User: The site on this ACT domain-containing protein from Candidatus Micrarchaeota mixes hydrophobic strand residues with lysines, arginines and acids. How can a nanobody cover the greasy parts while satisfying the charges and backbone groups around them?

The target sequence is: MKELLVLAKDRIGLLADLSYALGQENVNIESISADTMGDKAVIHLVVSDEKKGKEILERRGFIVLSSDAMVVKVIDRPGELAKVARTLSDAKVNIKNVQLVTKERNIALYLFRVDNVKKASSLLKGYM

The starting nanobody is: EVQLVESGGGLVQAGGSLRLSCVASGIGANIDDMAWYRQPPGNERDWVATILFGLTKYADSVKGRFTVSRDNAKNTLYLQMNSLEPEDTATYYCWDPAEQIWGQGTLVTVSS

The predicted pose of the binder on its target:
Amino acid sequence: MKELLVLAKDRIGLLADLSYALGQENVNIESISADTMGDKAVIHLVVSDEKKGKEILERRGFIVLSSDAMVVKVIDRPGELAKVARTLSDAKVNIKNVQLVTKERNIALYLFRVDNVKKASSLLKGYM
Amino acid sequence: EVQLVESGGGLVQAGGSLRLSCVASGIGANIDDMAWYRQPPGNERDWVATILFGLTKYADSVKGRFTVSRDNAKNTLYLQMNSLEPEDTATYYCWDPAEQIWGQGTLVTVSS
């Protein structure tokens, strides 16, 4: 099973609409969780058909992140992002790209693209 | 009572370019998180592009040819369409996923 990482604007009925879209085309949701930060939602899905699920959601206007992407929550103060980057580099995980997605109060949400998402996710559990 | 109005459609030769505009108006209107769709004659609506939280994604059929941009001062979303092909002929709509509203559409016809 493979995880899809989806960005969406948070709203009433979001998860219901997403679930309905997948079910209409016989893609089963094995696992779903959503985390919100301001008006933004990060949705983690495990589906029966990753490729079909991605296509369905993209046709409905959702942003489905690449399989080498992960979301990291970092305290928004000097040096905190550097700690995350160093943790990954010390474990020989290559960072392909980092992009700030949003800030809410004292937390920044970053999108990381890495060469080993499973290892990076394990190393950064406290940041996710 | 958010309203979306598309403009900029027209007739263009294959290989040409057009820029579509989508103006959002009404209480609570903004263009931060928007999508473009198109409906070819006699066919279902197709997703074209999404801009959400500063990230952009494009349908494979338009990647490298179409670009979404915004002018927040004018509350206007743009779709720059380059290297147009006859298969791009459609009515183009902007869509606000938060309000779940469509604009009226603007027709693009690409002749060979």
């Amino acid at each position: 099973m493979k995880e899809l990482l989806v960005l969406a604007k948070d709203r009433i009925g979001l998860l219901a609409d997403l679930s309905y879209a997948l079910g209409q085309e016989n893609v089963n949701i094995e696992s779903i969780s959503a985390d919100t930060m301001g008006d933004k939602a990060v949705i983690h899905l495990v589906v029966s058909d990753e490729k079909k699920g991605k296509e369905i959601l993209e046709r409905r206007g959702f942003i489905v992140l690449s399989s080498d992407a992960m979301v990291v929550k970092v305290i928004d103060r000097p040096g905190e992002l550097a700690k995350v980057a160093r943790t990954l580099s010390d474990a020989k995980v290559n960072i392909k790209n980092v992009q700030l997605v949003t800030k809410e109060r004292n937390i920044a949400l970053y999108l990381f693209r890495v060469d080993n998402v499973k290892k990076a996710s394990s190393l950064l559990k406290g940041y996710m | 009572e958010v309203q979306l109005v598309e403009s900029g459609g027209g007739l263009v030769q294959a290989g040409g370019s057009l820029r579509l505009s989508c103006v959002a108006s009404g209480i609570g209107a903004n263009i931060d998180d928007m999508a473009w769709y198109r409906q070819p004659p006699g066919n279902e609506r197709d997703w074209v592009a999404t801009i959400l939280f500063g990230l952009t994604k494009y349908a494979d059929s338009v990647k490298g040819r179409f670009t979404v941009s915004r002018d927040n001062a004018k509350n206007t979303l743009y779709l720059q369409m380059n290297s147009l092909e006859p298969e791009d002929t459609a009515t183009y709509y902007c869509w606000d996923p938060a309000e779940q509203i469509w604009g009226q559409g603007t027709l693009v016809t690409v002749s060979s």

Model: At the start, the binder's CDR2 lies across the strands, with Leu52 against target Leu7, Ala8 and Ile63. Binder Asp33 forms a salt bridge with target Lys9, though it also sits near target Asp39. From the framework, binder Tyr37 and Trp47 meet the target's helix end around Arg59.

All structures and binding effects here are inferred by computation, not observed. Numbering runs sequentially along each chain, without an antibody scheme. Each trial edits the incumbent, the leading design at that point, and is compared with it.

User: What happens with F53Y and P97W together?

Model: The pair ranks lower. In the incumbent, CDR2's Phe53 rests against target Ala8, Lys9 and Lys40, while the backbone of CDR3's Pro97 hydrogen-bonds to target Arg11. The variant has no reliable placement, and this trial cannot separate the two edits.

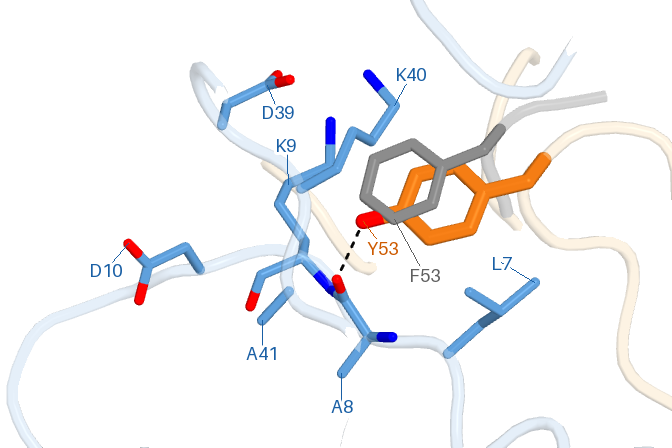
F53Y is shown near target Ala8, Lys9 and Lys40, with the old side chain gray, the new one orange and target residues blue. These views use one predicted model apiece and draw its polar contacts as dashes; the text goes by what most predictions agree on, which may be fewer bonds.

User: And F53Y alone?

Model: Predicted affinity decreases, and the binding geometry is again uncertain. Tyrosine adds only a hydroxyl, so perhaps that polar tip lacks a partner where the ring lies.

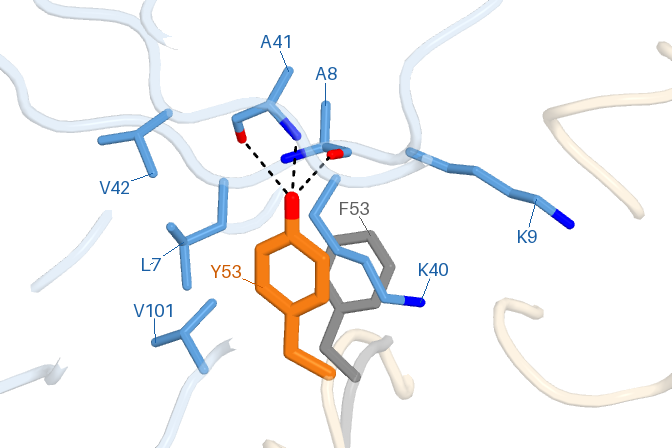
F53Y is shown with target Leu7, Ala8, Lys9 and Lys40.

User: What about L52R, next door in CDR2?

Model: It is disfavored by the calculation. Binder Leu52 covers a nonpolar patch formed by target Leu7, Ala8 and Ile63, while the arginine variant finds no dependable pose. A long, charged side chain plausibly suits that patch poorly.

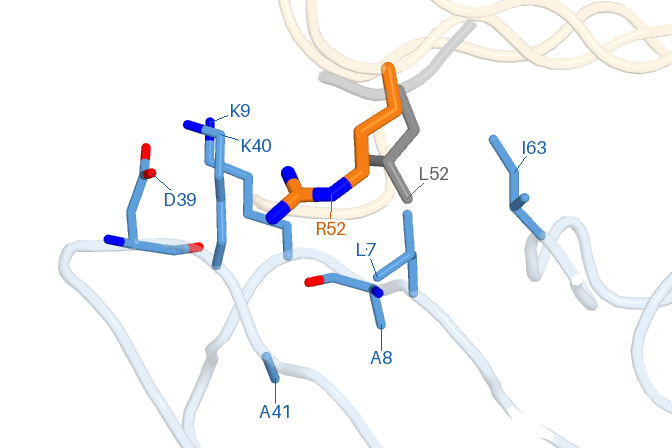
L52R, overlaid on the earlier design's pose, is shown with target Leu7, Ala8 and Ile63.

User: How do F53R and L55F fare?

Model: They are inferior by the score. One removes the binder's ring beside target Lys9 and Lys40, and the other enlarges the CDR2 leucine touching target Gln99. Arginine might be repelled by those lysines, but the complex is too uncertain to blame either edit.

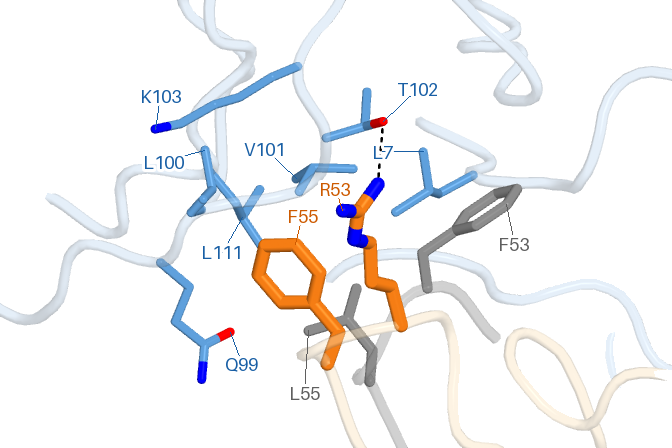
L55F and F53R are shown with target Leu7, Gln99, Val101 and Thr102.

User: What does T50L do?

Model: It is computed to be unfavorable. CDR2's Thr50 touches target Ile63, yet a greasier leucine leaves the nanobody without a convincing placement. The space may call for something small or polar.

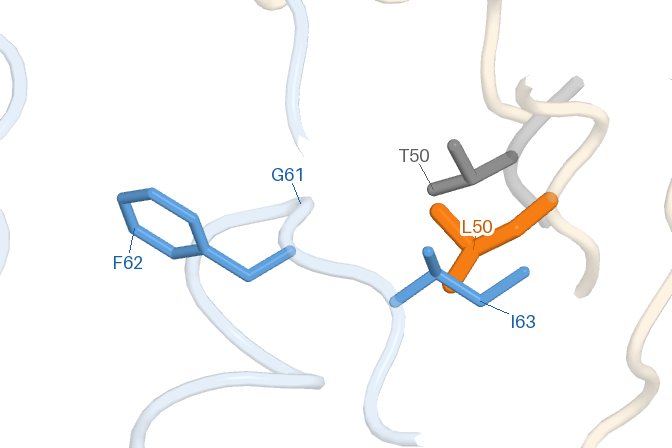
T50L is shown beside target Gly61, Phe62 and Ile63.

User: And F53L with L55I?

Model: This combination ranks lower, with an unresolved binding mode. The binder gives up its aromatic face against target Ala8, Lys9 and Lys40, and moves the side-chain branch beside target Gln99. Both positions stay hydrophobic, which suggests that shape matters at one or both.

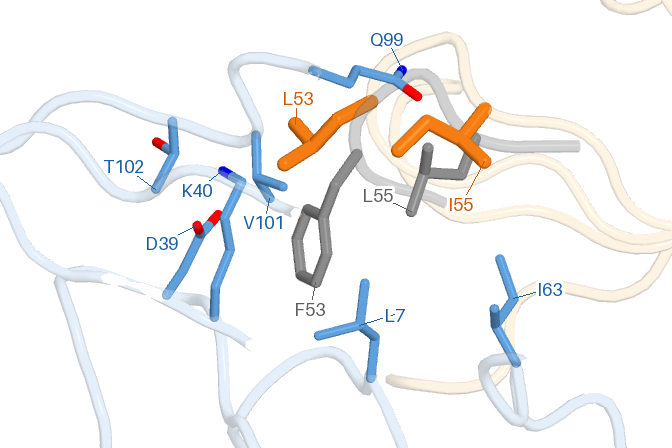
F53L and L55I, overlaid on the earlier design's pose, are shown with target Leu7, Lys40, Gln99 and Val101.

User: What about F53W?

Model: Predicted affinity increases greatly, and this becomes the incumbent. Where binder Phe53 touched target Ala8, Lys9 and Lys40, tryptophan keeps Lys40 and reaches Leu7, Ala41, Val42, Val101 and Leu109. Its broader ring system probably buries more nonpolar surface. The gain comes even though binder Asp33 loses its salt bridge to target Lys9.

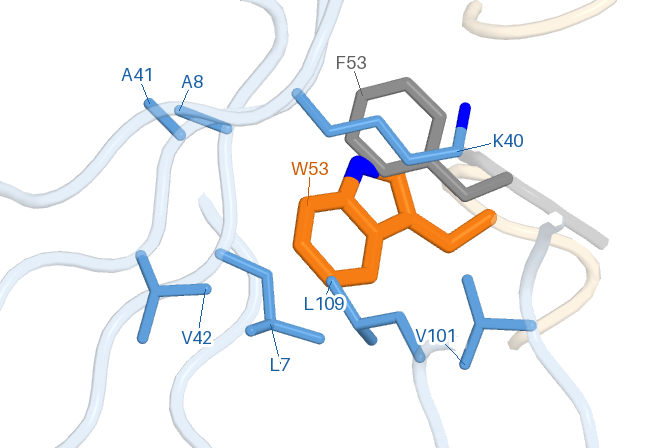
F53W is shown among target Leu7, Lys40, Val42, Val101 and Leu109.

User: How does I31T in CDR1 compare?

Model: The ranking is essentially unchanged, so the incumbent stays. Neither isoleucine nor threonine consistently touches the target here. Binder Trp47 gains a hydrogen bond to the backbone of target Glu58, without evident benefit.

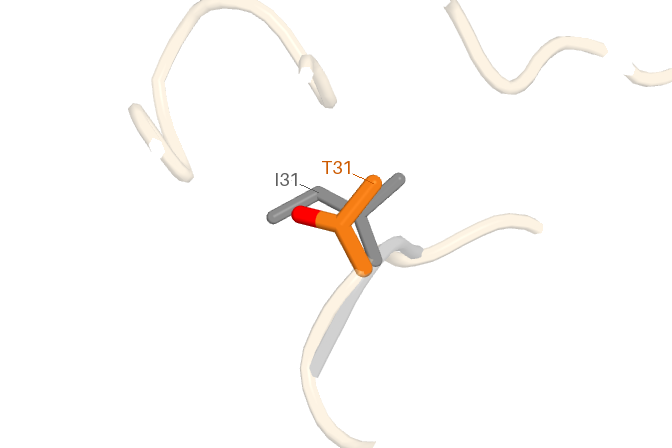
I31T is shown with no target residue close enough to draw.

User: And the charge reversal E99R in CDR3?

Model: The calculation disfavors it. Neither side chain makes lasting contact with the target, and binder Asp33 even recovers its salt bridge to target Lys9. The contacts do not explain this result.

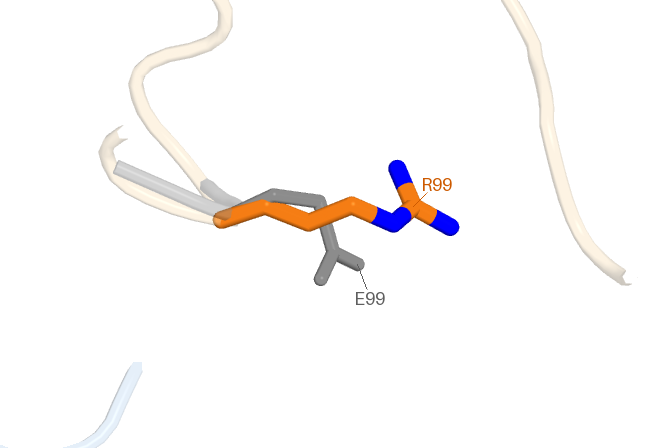
E99R is shown, with no target residue near enough to appear.

User: What happens with L52F?

Model: It ranks far lower. Binder Leu52 sits against target Leu7, Ala8 and Ile63, but with phenylalanine no trustworthy arrangement emerges. Together with the arginine result, this suggests a space that fits leucine and has little room for more.

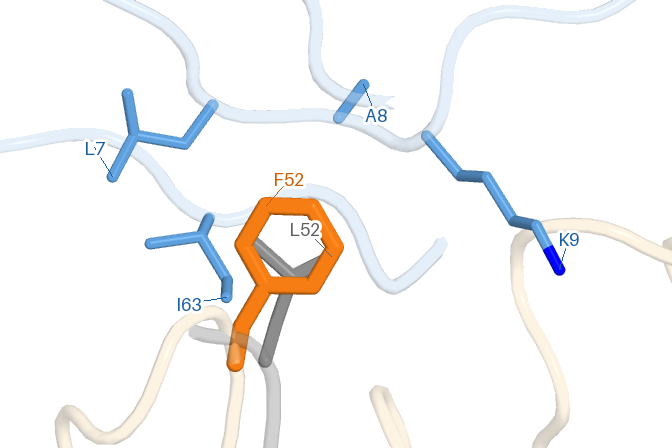
L52F is shown with target Leu7, Ala8, Lys9 and Ile63.

User: What about L52E with L55I?

Model: Predicted affinity decreases sharply, and the docking is uncertain. Binder Leu55 now touches target Ile63 and Leu111 in the incumbent, so both edits alter nonpolar contacts. Burying glutamate against target Leu7 and Ile63 could be costly, though its effect is not isolated.

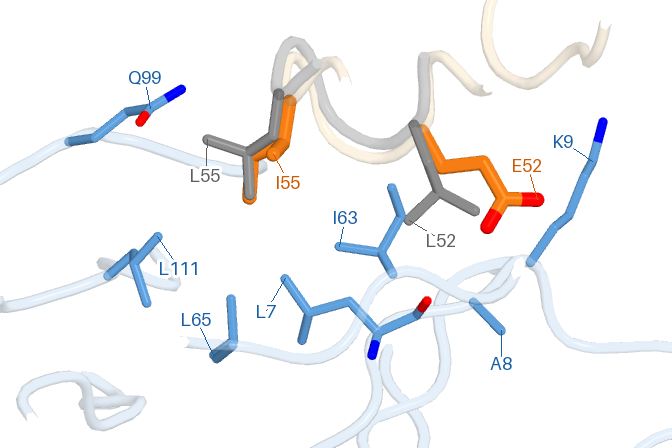
L52E and L55I are shown with target Leu7, Ile63, Leu65 and Leu111.

User: And D33E with Q100W?

Model: The pair is far inferior by the score. CDR1's Asp33 lies against target Lys9, while CDR3's Gln100 only grazes target Arg11 and Asp17. Both replacements add bulk near charged residues, but without a credible pose the cause remains open.

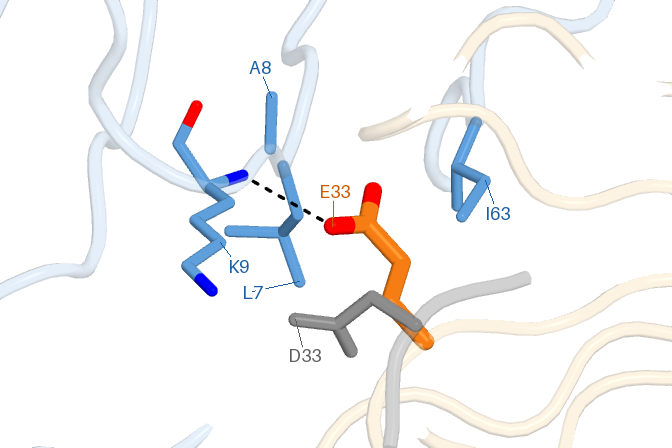
D33E is shown with target Leu7, Ala8, Lys9 and Ile63.

User: What does L55F do by itself?

Model: It is computed to be strongly unfavorable. Binder Leu55 nestles against target Ile63 and Leu111, whereas the phenylalanine variant cannot be placed with confidence. A rigid ring may fit poorly between those branched side chains.

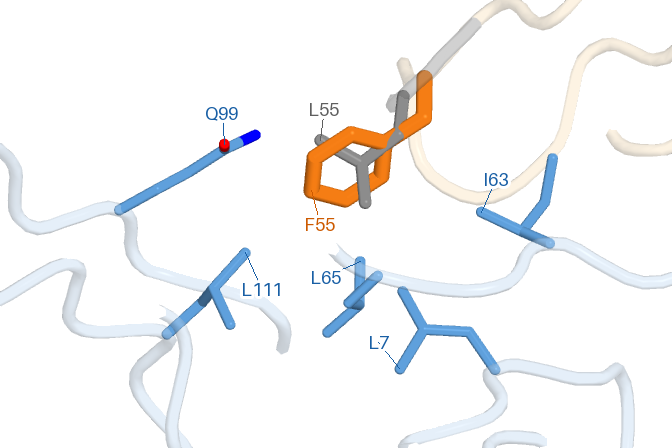
L55F is shown near target Ile63, Leu65, Gln99 and Leu111.

User: How about G54N, also in CDR2?

Model: It is favored by the calculation and becomes the incumbent. Binder Gly54 only brushed target Gln99. Asparagine's backbone hydrogen-bonds to that residue, and its side chain bonds to the backbone of target Leu100 and Val101. It also rests against Val101 and pairs with it backbone to backbone. Satisfying the polar groups of this strand plausibly anchors the loop.

Elsewhere, binder Asn30 gains a hydrogen bond to target Lys9, while binder Asp32 comes near the like charge of target Asp39. Binder Trp53 loses touch with target Ala41, Val42 and Leu109.

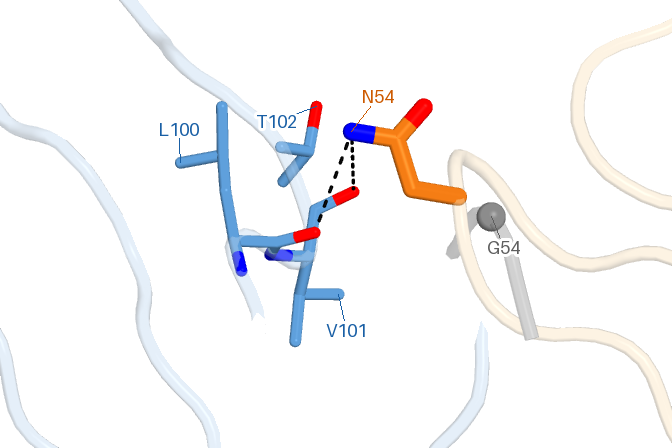
G54N is shown alongside target Leu100, Val101 and Thr102.

User: What if the reversion W53F is made in this setting?

Model: It ranks lower. Binder Trp53 now spans target Ala8, Lys9, Asp39, Lys40, Val101 and Thr102, of which phenylalanine keeps only Lys40 and Thr102. The larger ring's reach seems to matter even with these changed neighbors.

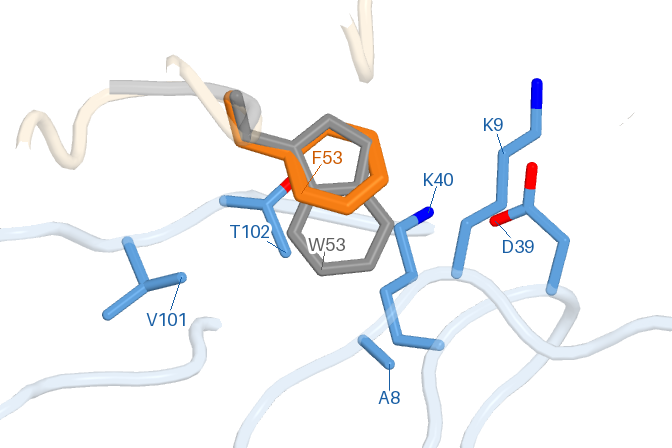
W53F is shown with target Ala8, Lys9, Lys40, Val101 and Thr102.

User: And D33V with T50I?

Model: Predicted affinity decreases steeply, with no well-defined complex. Binder Asp33 contacts target Lys9, while binder Thr50 touches target Gly61 and Ile63 and hydrogen-bonds to the Gly61 backbone. Isoleucine has no hydroxyl for that bond, which fits the earlier leucine result, but valine may contribute too.

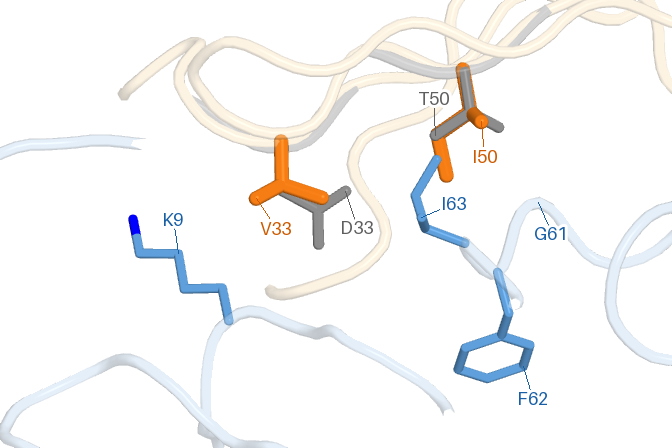
T50I and D33V, overlaid on the earlier design's pose, are shown with target Lys9, Gly61 and Ile63.

User: What about D33S with P97T?

Model: The pair is superior by the score and becomes the incumbent. Binder Ser33 keeps aspartate's contact with target Lys9. Binder Pro97 had only slight contact with target Arg11 by now, whereas threonine hydrogen-bonds to it through the backbone.

Binder Ala98 also settles against target Lys9 and binder Gln100 against target Arg11, while binder Trp47 leaves target Gly61. Replacing proline may free CDR3 to lie closer, and serine may ease repulsion from target Asp39, but neither edit can be credited alone.

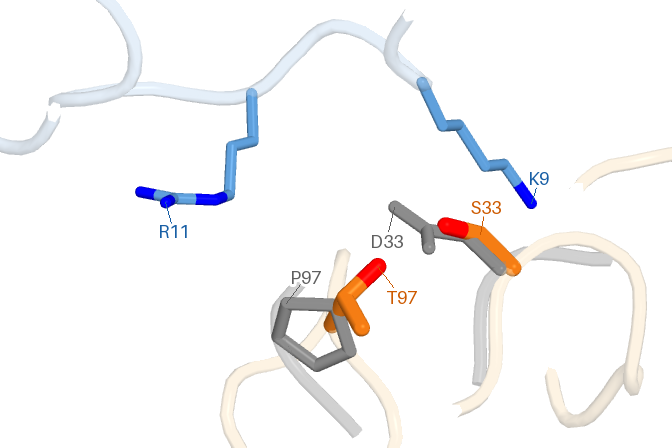
D33S and P97T are shown with target Lys9 and Arg11.

User: Which design leads overall?

Model: The one carrying D33S, F53W, G54N and P97T. It ranks far higher than the start, and its interface is predicted with confidence.

Its sequence is: EVQLVESGGGLVQAGGSLRLSCVASGIGANIDSMAWYRQPPGNERDWVATILWNLTKYADSVKGRFTVSRDNAKNTLYLQMNSLEPEDTATYYCWDTAEQIWGQGTLVTVSS

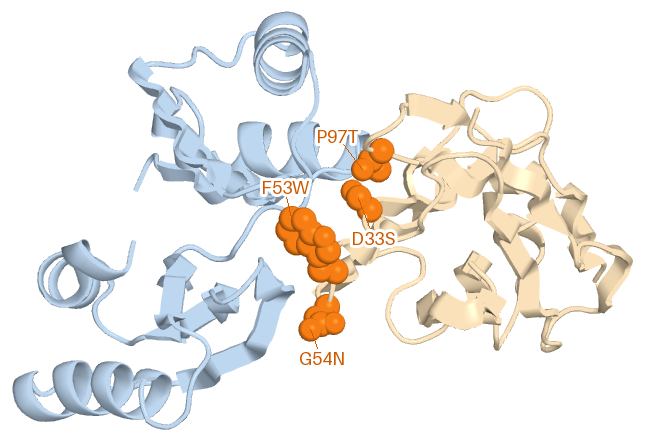
The whole final complex is shown with the target pale blue, the binder pale orange and the side chains that differ from the start as orange spheres.

User: So what does this target want from a binder?

Model: The predictions favor a closely fitted CDR2. They prefer tryptophan at binder position 53, reaching from target Lys9 and Lys40 to Val101, and asparagine at 54, bonding to the backbone of target Leu100 and Val101. Leucine suits 52 and 55 on the nonpolar strand surface, and a small, polar threonine suits 50 beside target Gly61.

Around that core, the modelled interface retains binder Tyr37 and Trp47 at the target's helix end, and binder Lys57 bonding to the backbone of target Val64. Binder Asn30 and Asp32 supply polar partners for target Lys9. Serine at 33 and threonine at 97 are favored as a pair, near target Lys9 and Arg11.

The calculations argue against phenylalanine at binder 52 or 55, charge at 52, larger hydrophobic residues at 50, tyrosine or phenylalanine in place of Trp53, and arginine at 99. Across this site, they appear to reward fitted shapes and backbone hydrogen bonds more than any particular salt bridge.